Substitutions in a minibinder against a Serratia AraC-type protein

The target was an AraC-type arabinose-binding/dimerisation domain-containing protein from Serratia, and the sequence used may represent one domain of it. Its site comprised a set of strands, where methionines lie beside polar and charged residues, and a helical region with several hydrophobic side chains.

Target sequence: MKLHSERLLHAKKHLTPWHQHQQGQVYLLSHGMMMLETAGQQWAMTAGNLGWLPPHCPHQALACGKVIGWILYLPEACCNTLAATPRLTAANALSSALVERIAQFSAPLDMAQQRLVEVLLDEMRSEEAEPLQLPLPQDARLLKIAYGLLNDPANDRQQGEWAAWAGLSPAPLADALCRKPV

Starting binder sequence: MILAIAPDDDDTATVAYRFRDLFVFARYRLDDDDLRPDEVLIYYRDDDGRSRVFEIDGPVSDEFLRRFL

Computed backbone of the complex, before any changes:
Amino acid sequence: MKLHSERLLHAKKHLTPWHQHQQGQVYLLSHGMMMLETAGQQWAMTAGNLGWLPPHCPHQALACGKVIGWILYLPEACCNTLAATPRLTAANALSSALVERIAQFSAPLDMAQQRLVEVLLDEMRSEEAEPLQLPLPQDARLLKIAYGLLNDPANDRQQGEWAAWAGLSPAPLADALCRKPV
Amino acid sequence: MILAIAPDDDDTATVAYRFRDLFVFARYRLDDDDLRPDEVLIYYRDDDGRSRVFEIDGPVSDEFLRRFL
């Protein structure tokens, strides 16, 4: 089994442009936020999320700042029983530990290592639920921000301000603002 | 609609918003009671359907908005 992994490490914003590959791809974040886009979906991934991209799925990723995590690249033959469409699920303690452990493997895998990969695949097949709305963070400083934004009338005004910028025709605003020197 | 919140630097956090068909990412300082972002990324599609990121650096003011709206 030809399995490999990559450390997901970005110190600042980073756009990985549209691409695709034969391997299925598993994302696990331990820090930060990443936007993942496919042809039909966009979502925000944070620590505690597990992302799945099937083989040959075109995708783009934006690290929105500092990001730490892992990427597993699964051979296409391993992916036949996994979802044929991209998925974002909550990583549990088992799937998180499995991704981190499997990331240390070198091909060829022995039988014990292969069993751990199969357990990860079983976990991924059983996770069908979409994440609920915003899960409240445990960090008190993040929780203060979350409650402030959910309950603050000034936040509604700021969102309206962002909407006004984004609601302008992409051509007029994009032309005016995207003409800035590179 | 707020979609997610996560730490960024030691004193900042990123909040993801969905507004209409746009994904917006705003960075907030953890010690700033004003809840004004110091960076905003707007992820959108241009007329050709290509994904683009528009970046706003620094605090957004009412005067700035009046000039562009």

All structures and outcomes described here were predicted computationally, and none has been tested experimentally.

The 69-residue binder met the site mainly through its strands. Binder I2, I5 and V15 lay against the helical region, while binder F23, F25 and Y43 covered the target's strands around M33 and M35. Each step made substitutions in the current lead, meaning the best design up to that point.

Step 1 combined Y43K in strand 4 with V53M in strand 5 and was expected to make little difference. Binder Y43 had rested against target M35, E37 and Q42 and hydrogen-bonded to E37 and Q60. The lysine kept the M35 and Q60 contacts and formed a salt bridge with E37, while the methionine reached target L15 as well as L62. Lysine may therefore cover the tyrosine's polar role, although the pose also shifted. The starting design remained the current lead.

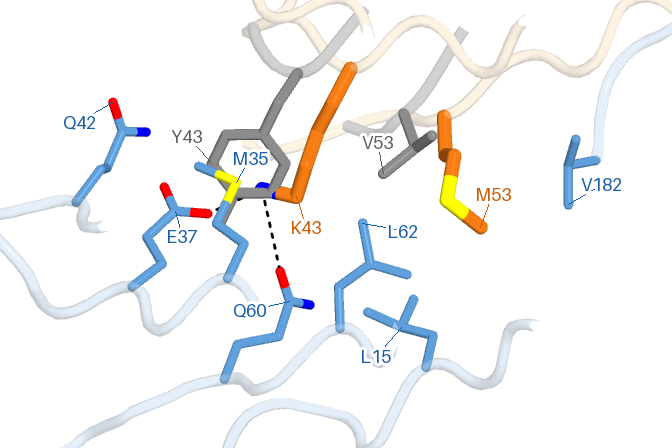
Y43K and V53M near target L15, M35, E37, Q60 and L62, with old side chains in gray, new ones in orange and target residues in blue. Only one of the repeated predictions is pictured each time, with dashes for its possible hydrogen bonds; the description keeps to bonds found in a majority of the models.

In step 2, A16R, E39Q and I42D were expected to hurt severely and were dropped. These strand positions had provided contact with target M33, a salt bridge to target K13 and packing against target W165, respectively. The variant could not be placed reliably, plausibly because it put charges into two nonpolar contacts while removing an ion pair.

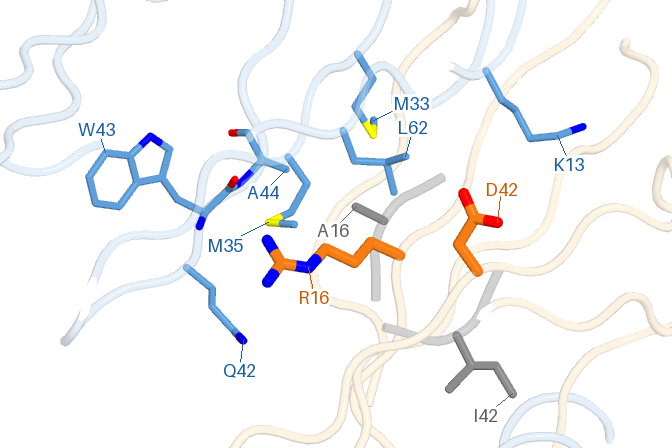
A16R and I42D, overlaid on the earlier design's pose, with target M33, M35, Q42 and A44.

Step 3 paired I5A with Y43L, which was expected to hurt, so neither was kept. Binder I5, in strand 1, had nestled among target L134, P137, L142 and I145. The variant's binding position was uncertain, but alanine would fill less of that hydrophobic patch, and leucine cannot supply the tyrosine's hydrogen bonds.

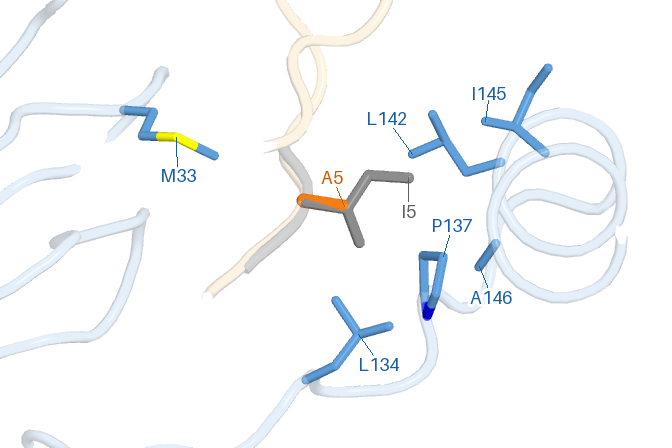
I5A among target L134, P137, L142 and I145.

Step 4 introduced V15L, L41I and I56T, a set expected to help. In strand 2, the larger leucine stayed against target L149. In strand 4, the isoleucine touched target C64 as well as K13, while the threonine in strand 5 gave up the contact with target W165. The binder shifted, bringing its L3 onto target A44 and its A4 onto target M33. The gain could not be assigned to any one substitution, and all three entered the current lead.

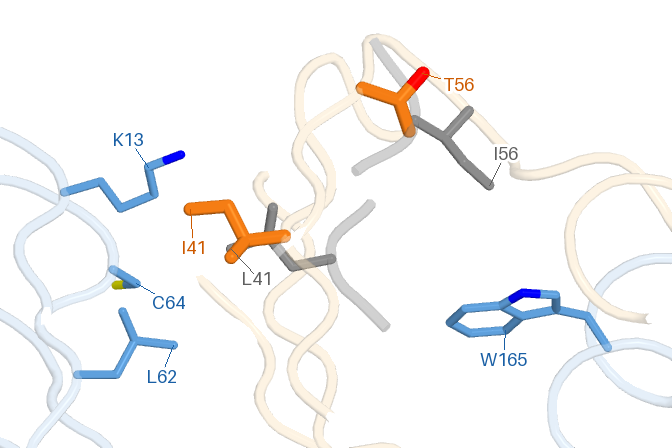
L41I and I56T with target K13, L62, C64 and W165.

L15Q, Y17A and L35I, made in step 5, were expected to hurt greatly and were discarded. Binder L15 had contacted target L149, binder Y17 had met target W162, and the binder's loop residue L35 had lain against target I145 and G148. No dependable pose emerged. A polar side chain at 15 and the loss of a ring at 17 may have eroded the hydrophobic surface facing the helices.

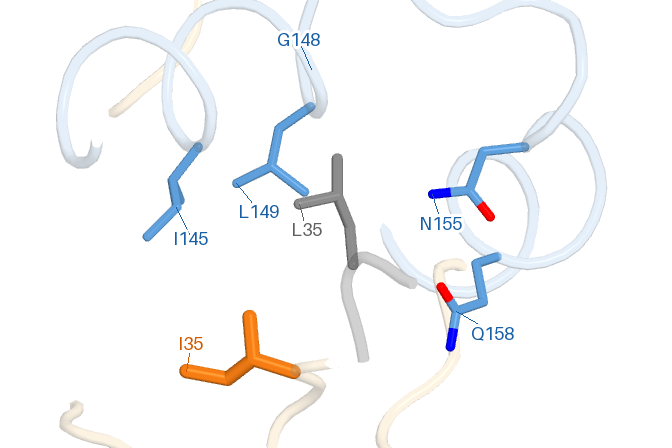
L35I, overlaid on the earlier design's pose, near target I145, G148 and L149.

Step 6 tested L15K, L22V and L35I; these too were expected to hurt greatly, leaving the current lead unchanged. Binder L22 had made no consistent target contact, and the variant had no reliable placement. Lysine probably suited target L149 no better than glutamine had, but both steps included L35I, so position 15 could not be blamed alone.

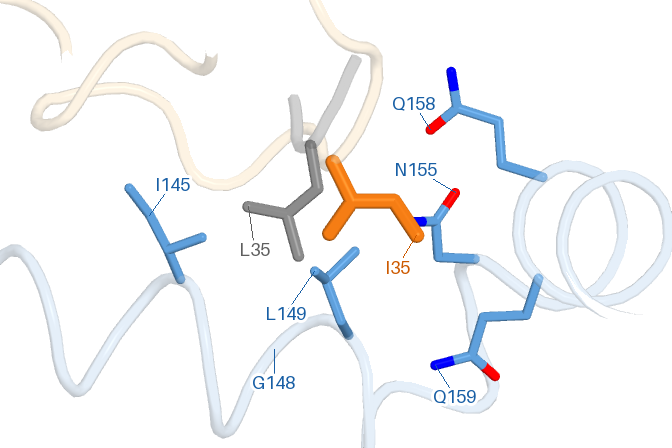
L35I, overlaid on the earlier design's pose, with target I145, G148, L149 and N155.

The loop substitutions D10E and D34H in step 7 were expected to hurt markedly and were not retained. Binder position 10 kept its backbone hydrogen bond to target R141, and position 34 had no lasting target contact before or after. The pose moved and binder P37 left target W162, but these small differences did not explain so large an effect.

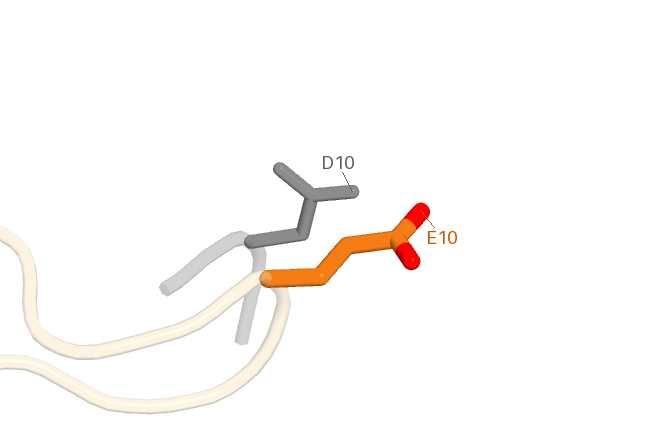
D10E, with no target residue close enough to be drawn.

Step 8 made F19D in strand 2 and R45Q in strand 4, and the pair was expected to hurt severely. Binder F19 had only grazed target A163, whereas binder R45 had formed a salt bridge with target E37. The complex could not be modelled with confidence. Neutral glutamine would forfeit the ion pair, and aspartate in place of an aromatic ring might disturb the binder's own fold. Both were set aside.

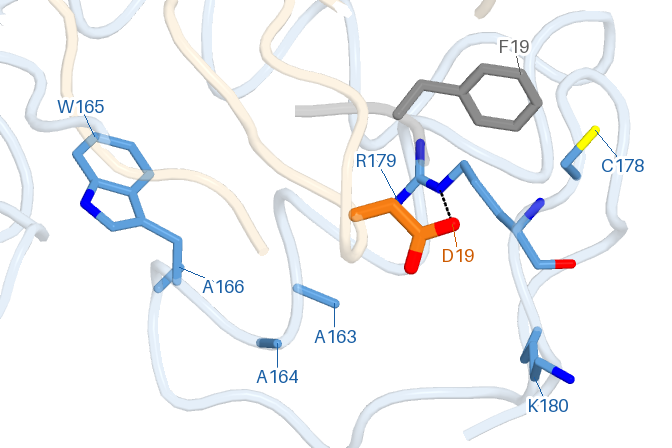
F19D near target A163, A164, W165 and A166.

In step 9, A16M and Y43W were expected to hurt greatly, and the current lead stood. Binder A16 had sat at the edge of contact with target M33 and A44, and binder Y43 had hydrogen-bonded to target E37 and Q60. Both replacements were bulkier and may have crowded the target's strands, though there was no trustworthy pose to confirm this.

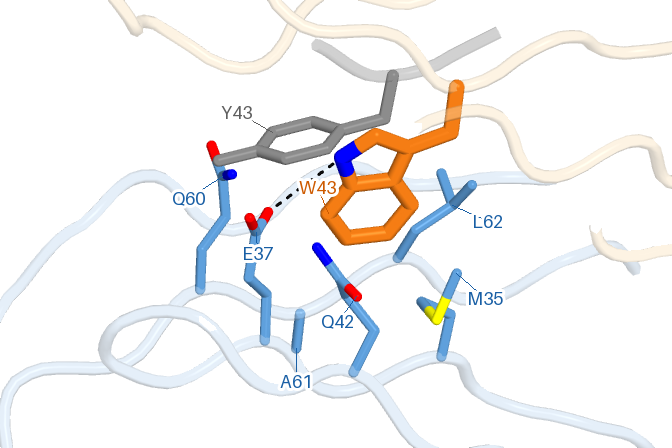
Y43W beside target M35, E37, Q42, Q60 and L62.

Step 10 brought together L35F, Y43F and D62S, which were expected to hurt. Binder F35 added target K144 to the leucine's contacts, and position 62, in the binder's helix, stayed out of steady contact. In a shifted pose, binder F43 lay against target M35 and L62 but, lacking the hydroxyl, made no hydrogen bonds to target E37 or Q60. Their loss was a plausible cause, consistent with the tolerance of lysine, which had kept both partners. None of the three was carried forward.

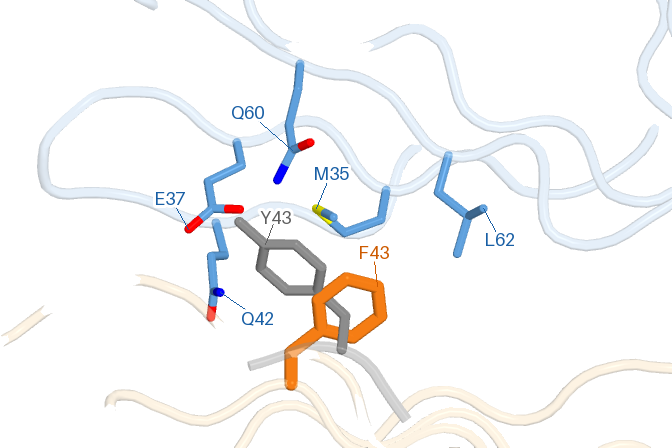
Y43F with target M35, E37, Q60 and L62.

F19I, D33E and S51E followed in step 11 and were expected to hurt, so they were dropped. Binder position 19 lost its marginal contact with target A163, and loop position 33 lost its salt bridge to target K144 despite keeping its charge. In strand 5, binder E51 retained the hydrogen bond to target Q60 and added one to target W18. It also lay close to target E37, where repulsion may have offset that gain.

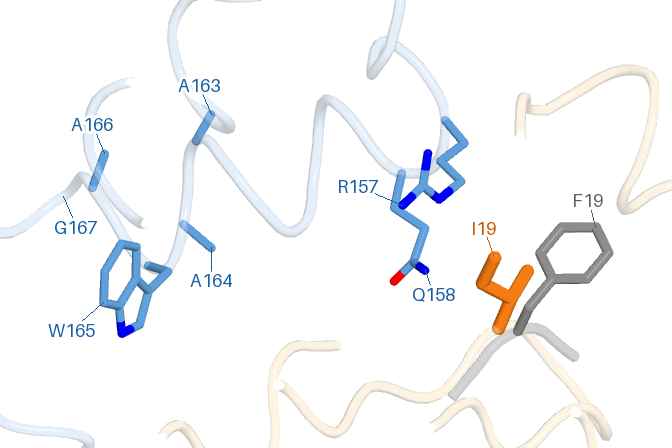
F19I near target A163, A164 and W165.

Step 12 altered strand 1 through M1L, L3K and A4I, a combination expected to hurt severely. Binder M1 had no stable partner, but binder L3 and A4 had rested on target A44 and M33, respectively. The variant's position was unresolved. A charge at one nonpolar contact and a branched side chain at the other may have spoiled a close fit, and the set was rejected.

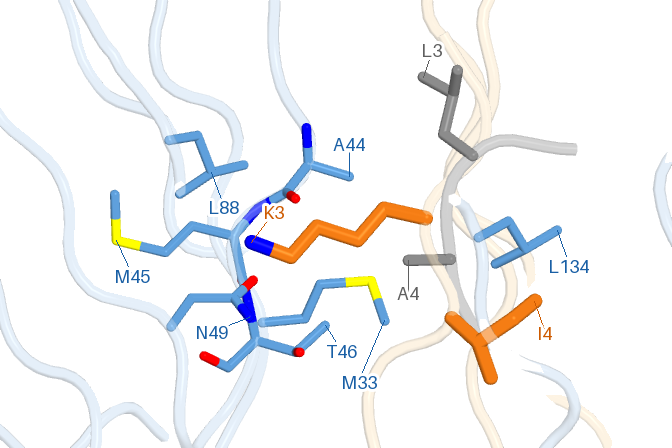
A4I and L3K, overlaid on the earlier design's pose, with target M33, A44, M45 and T46.

In step 13, D10Q and V24F were expected to hurt markedly and were not kept. Binder Q10 only brushed target R141, where the aspartate had made a backbone hydrogen bond. Position 24, in strand 3, had no consistent target contact with either side chain. The binder nevertheless shifted, its L3, Y17 and F23 losing contact with target A44, W162 and W43, respectively, which suggested a partly indirect effect.

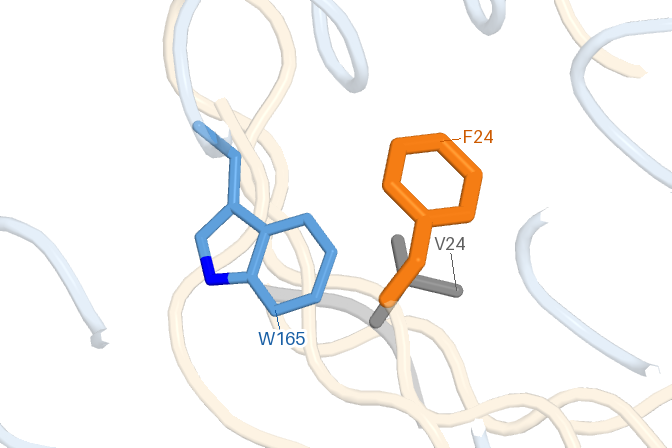
V24F with target W165.

Step 14 combined P7R in strand 1 with D21G in a loop and was expected to help. The proline had made only glancing contact with target L142, whereas the arginine formed a salt bridge with target D139. The glycine came just within reach of target Q42. As the pose adjusted, binder M1 met target E161 and binder I2 gained target A146 and L149, although the salt bridge from binder D33 to target K144 was among the contacts lost. Charge pairing, a more flexible loop or both could have contributed, and both substitutions joined the current lead.

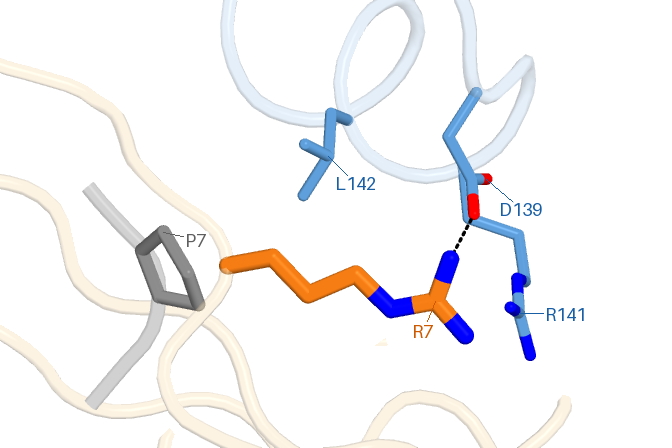
P7R beside target D139, R141 and L142.

Step 15 made I41L alone, restoring the starting residue, and this was expected to help. Both side chains lay against target K13 and C64, and the only contact change was that binder Y43 left target L62, so the contacts did not explain the gain. The result suggested that step 4 had owed its benefit to V15L, I56T or both. The leucine variant became the current lead.

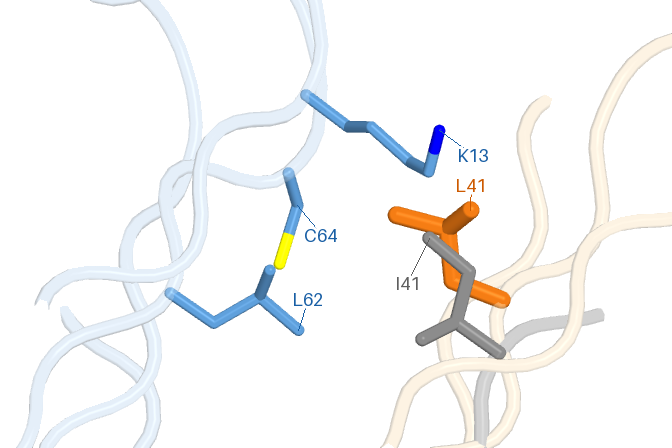
I41L with target K13, L62 and C64.

In step 16, F23L in strand 3 was expected to hurt severely and was not adopted. The phenylalanine had spanned target M35, A44 and C64, and with leucine the binder could no longer be placed reliably. Since nothing else was changed, hydrophobicity alone appeared insufficient here, and the patch probably favored the broad, flat ring.

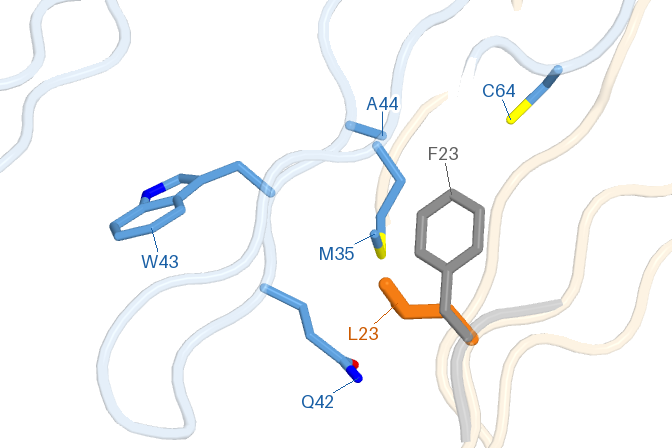
F23L, overlaid on the earlier design's pose, near target M35, A44 and C64.

The best design overall came from step 15 and differed from the start by P7R, V15L, D21G and I56T. It was predicted to be far better than the starting binder, and its interface was modelled with confidence.

Final binder sequence: MILAIARDDDDTATLAYRFRGLFVFARYRLDDDDLRPDEVLIYYRDDDGRSRVFETDGPVSDEFLRRFL

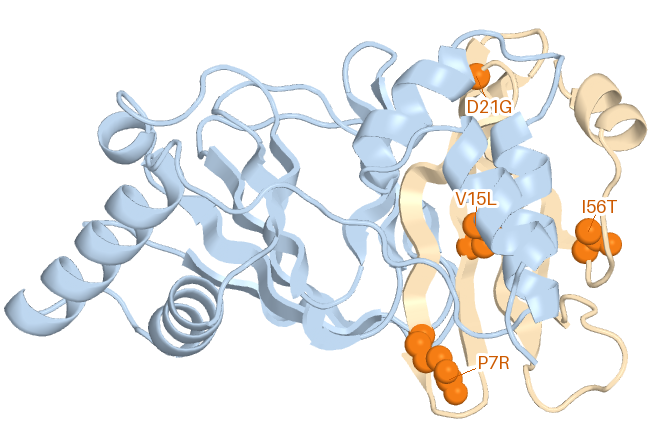
The whole final complex, with the target in pale blue, the binder in pale orange and the side chains that differ from the start as orange spheres.

Taken together, the predictions favored hydrophobic coverage of both parts of the site. Against the target's strands, this meant aromatic binder residues F23 and F25 over target M33, M35 and C64, small residues at binder positions 4 and 16, and leucine rather than isoleucine at 41. Against the helical region, it meant nonpolar or aromatic side chains at binder positions 2, 5, 15, 17, 28 and 35, around target P137, L142, I145 and L149. Only the preferences at 23 and 41 were isolated by single substitutions.

Around these patches, the predictions favored complementary polar groups: a side chain at binder position 43 able to bond with target E37 and Q60, binder R45 opposite target E37, a neutral hydrogen-bonding residue at binder position 51, and binder E55 opposite target K13. Arginine at 7 and glycine at 21 were favored as a pair, although the arginine's salt bridge was not among the final contacts. The changes to avoid, by these predictions, were removing the ring at 23 and, less certainly, placing polar or charged groups in hydrophobic contacts, enlarging the alanines near target M33, and bringing negative charge close to target E37.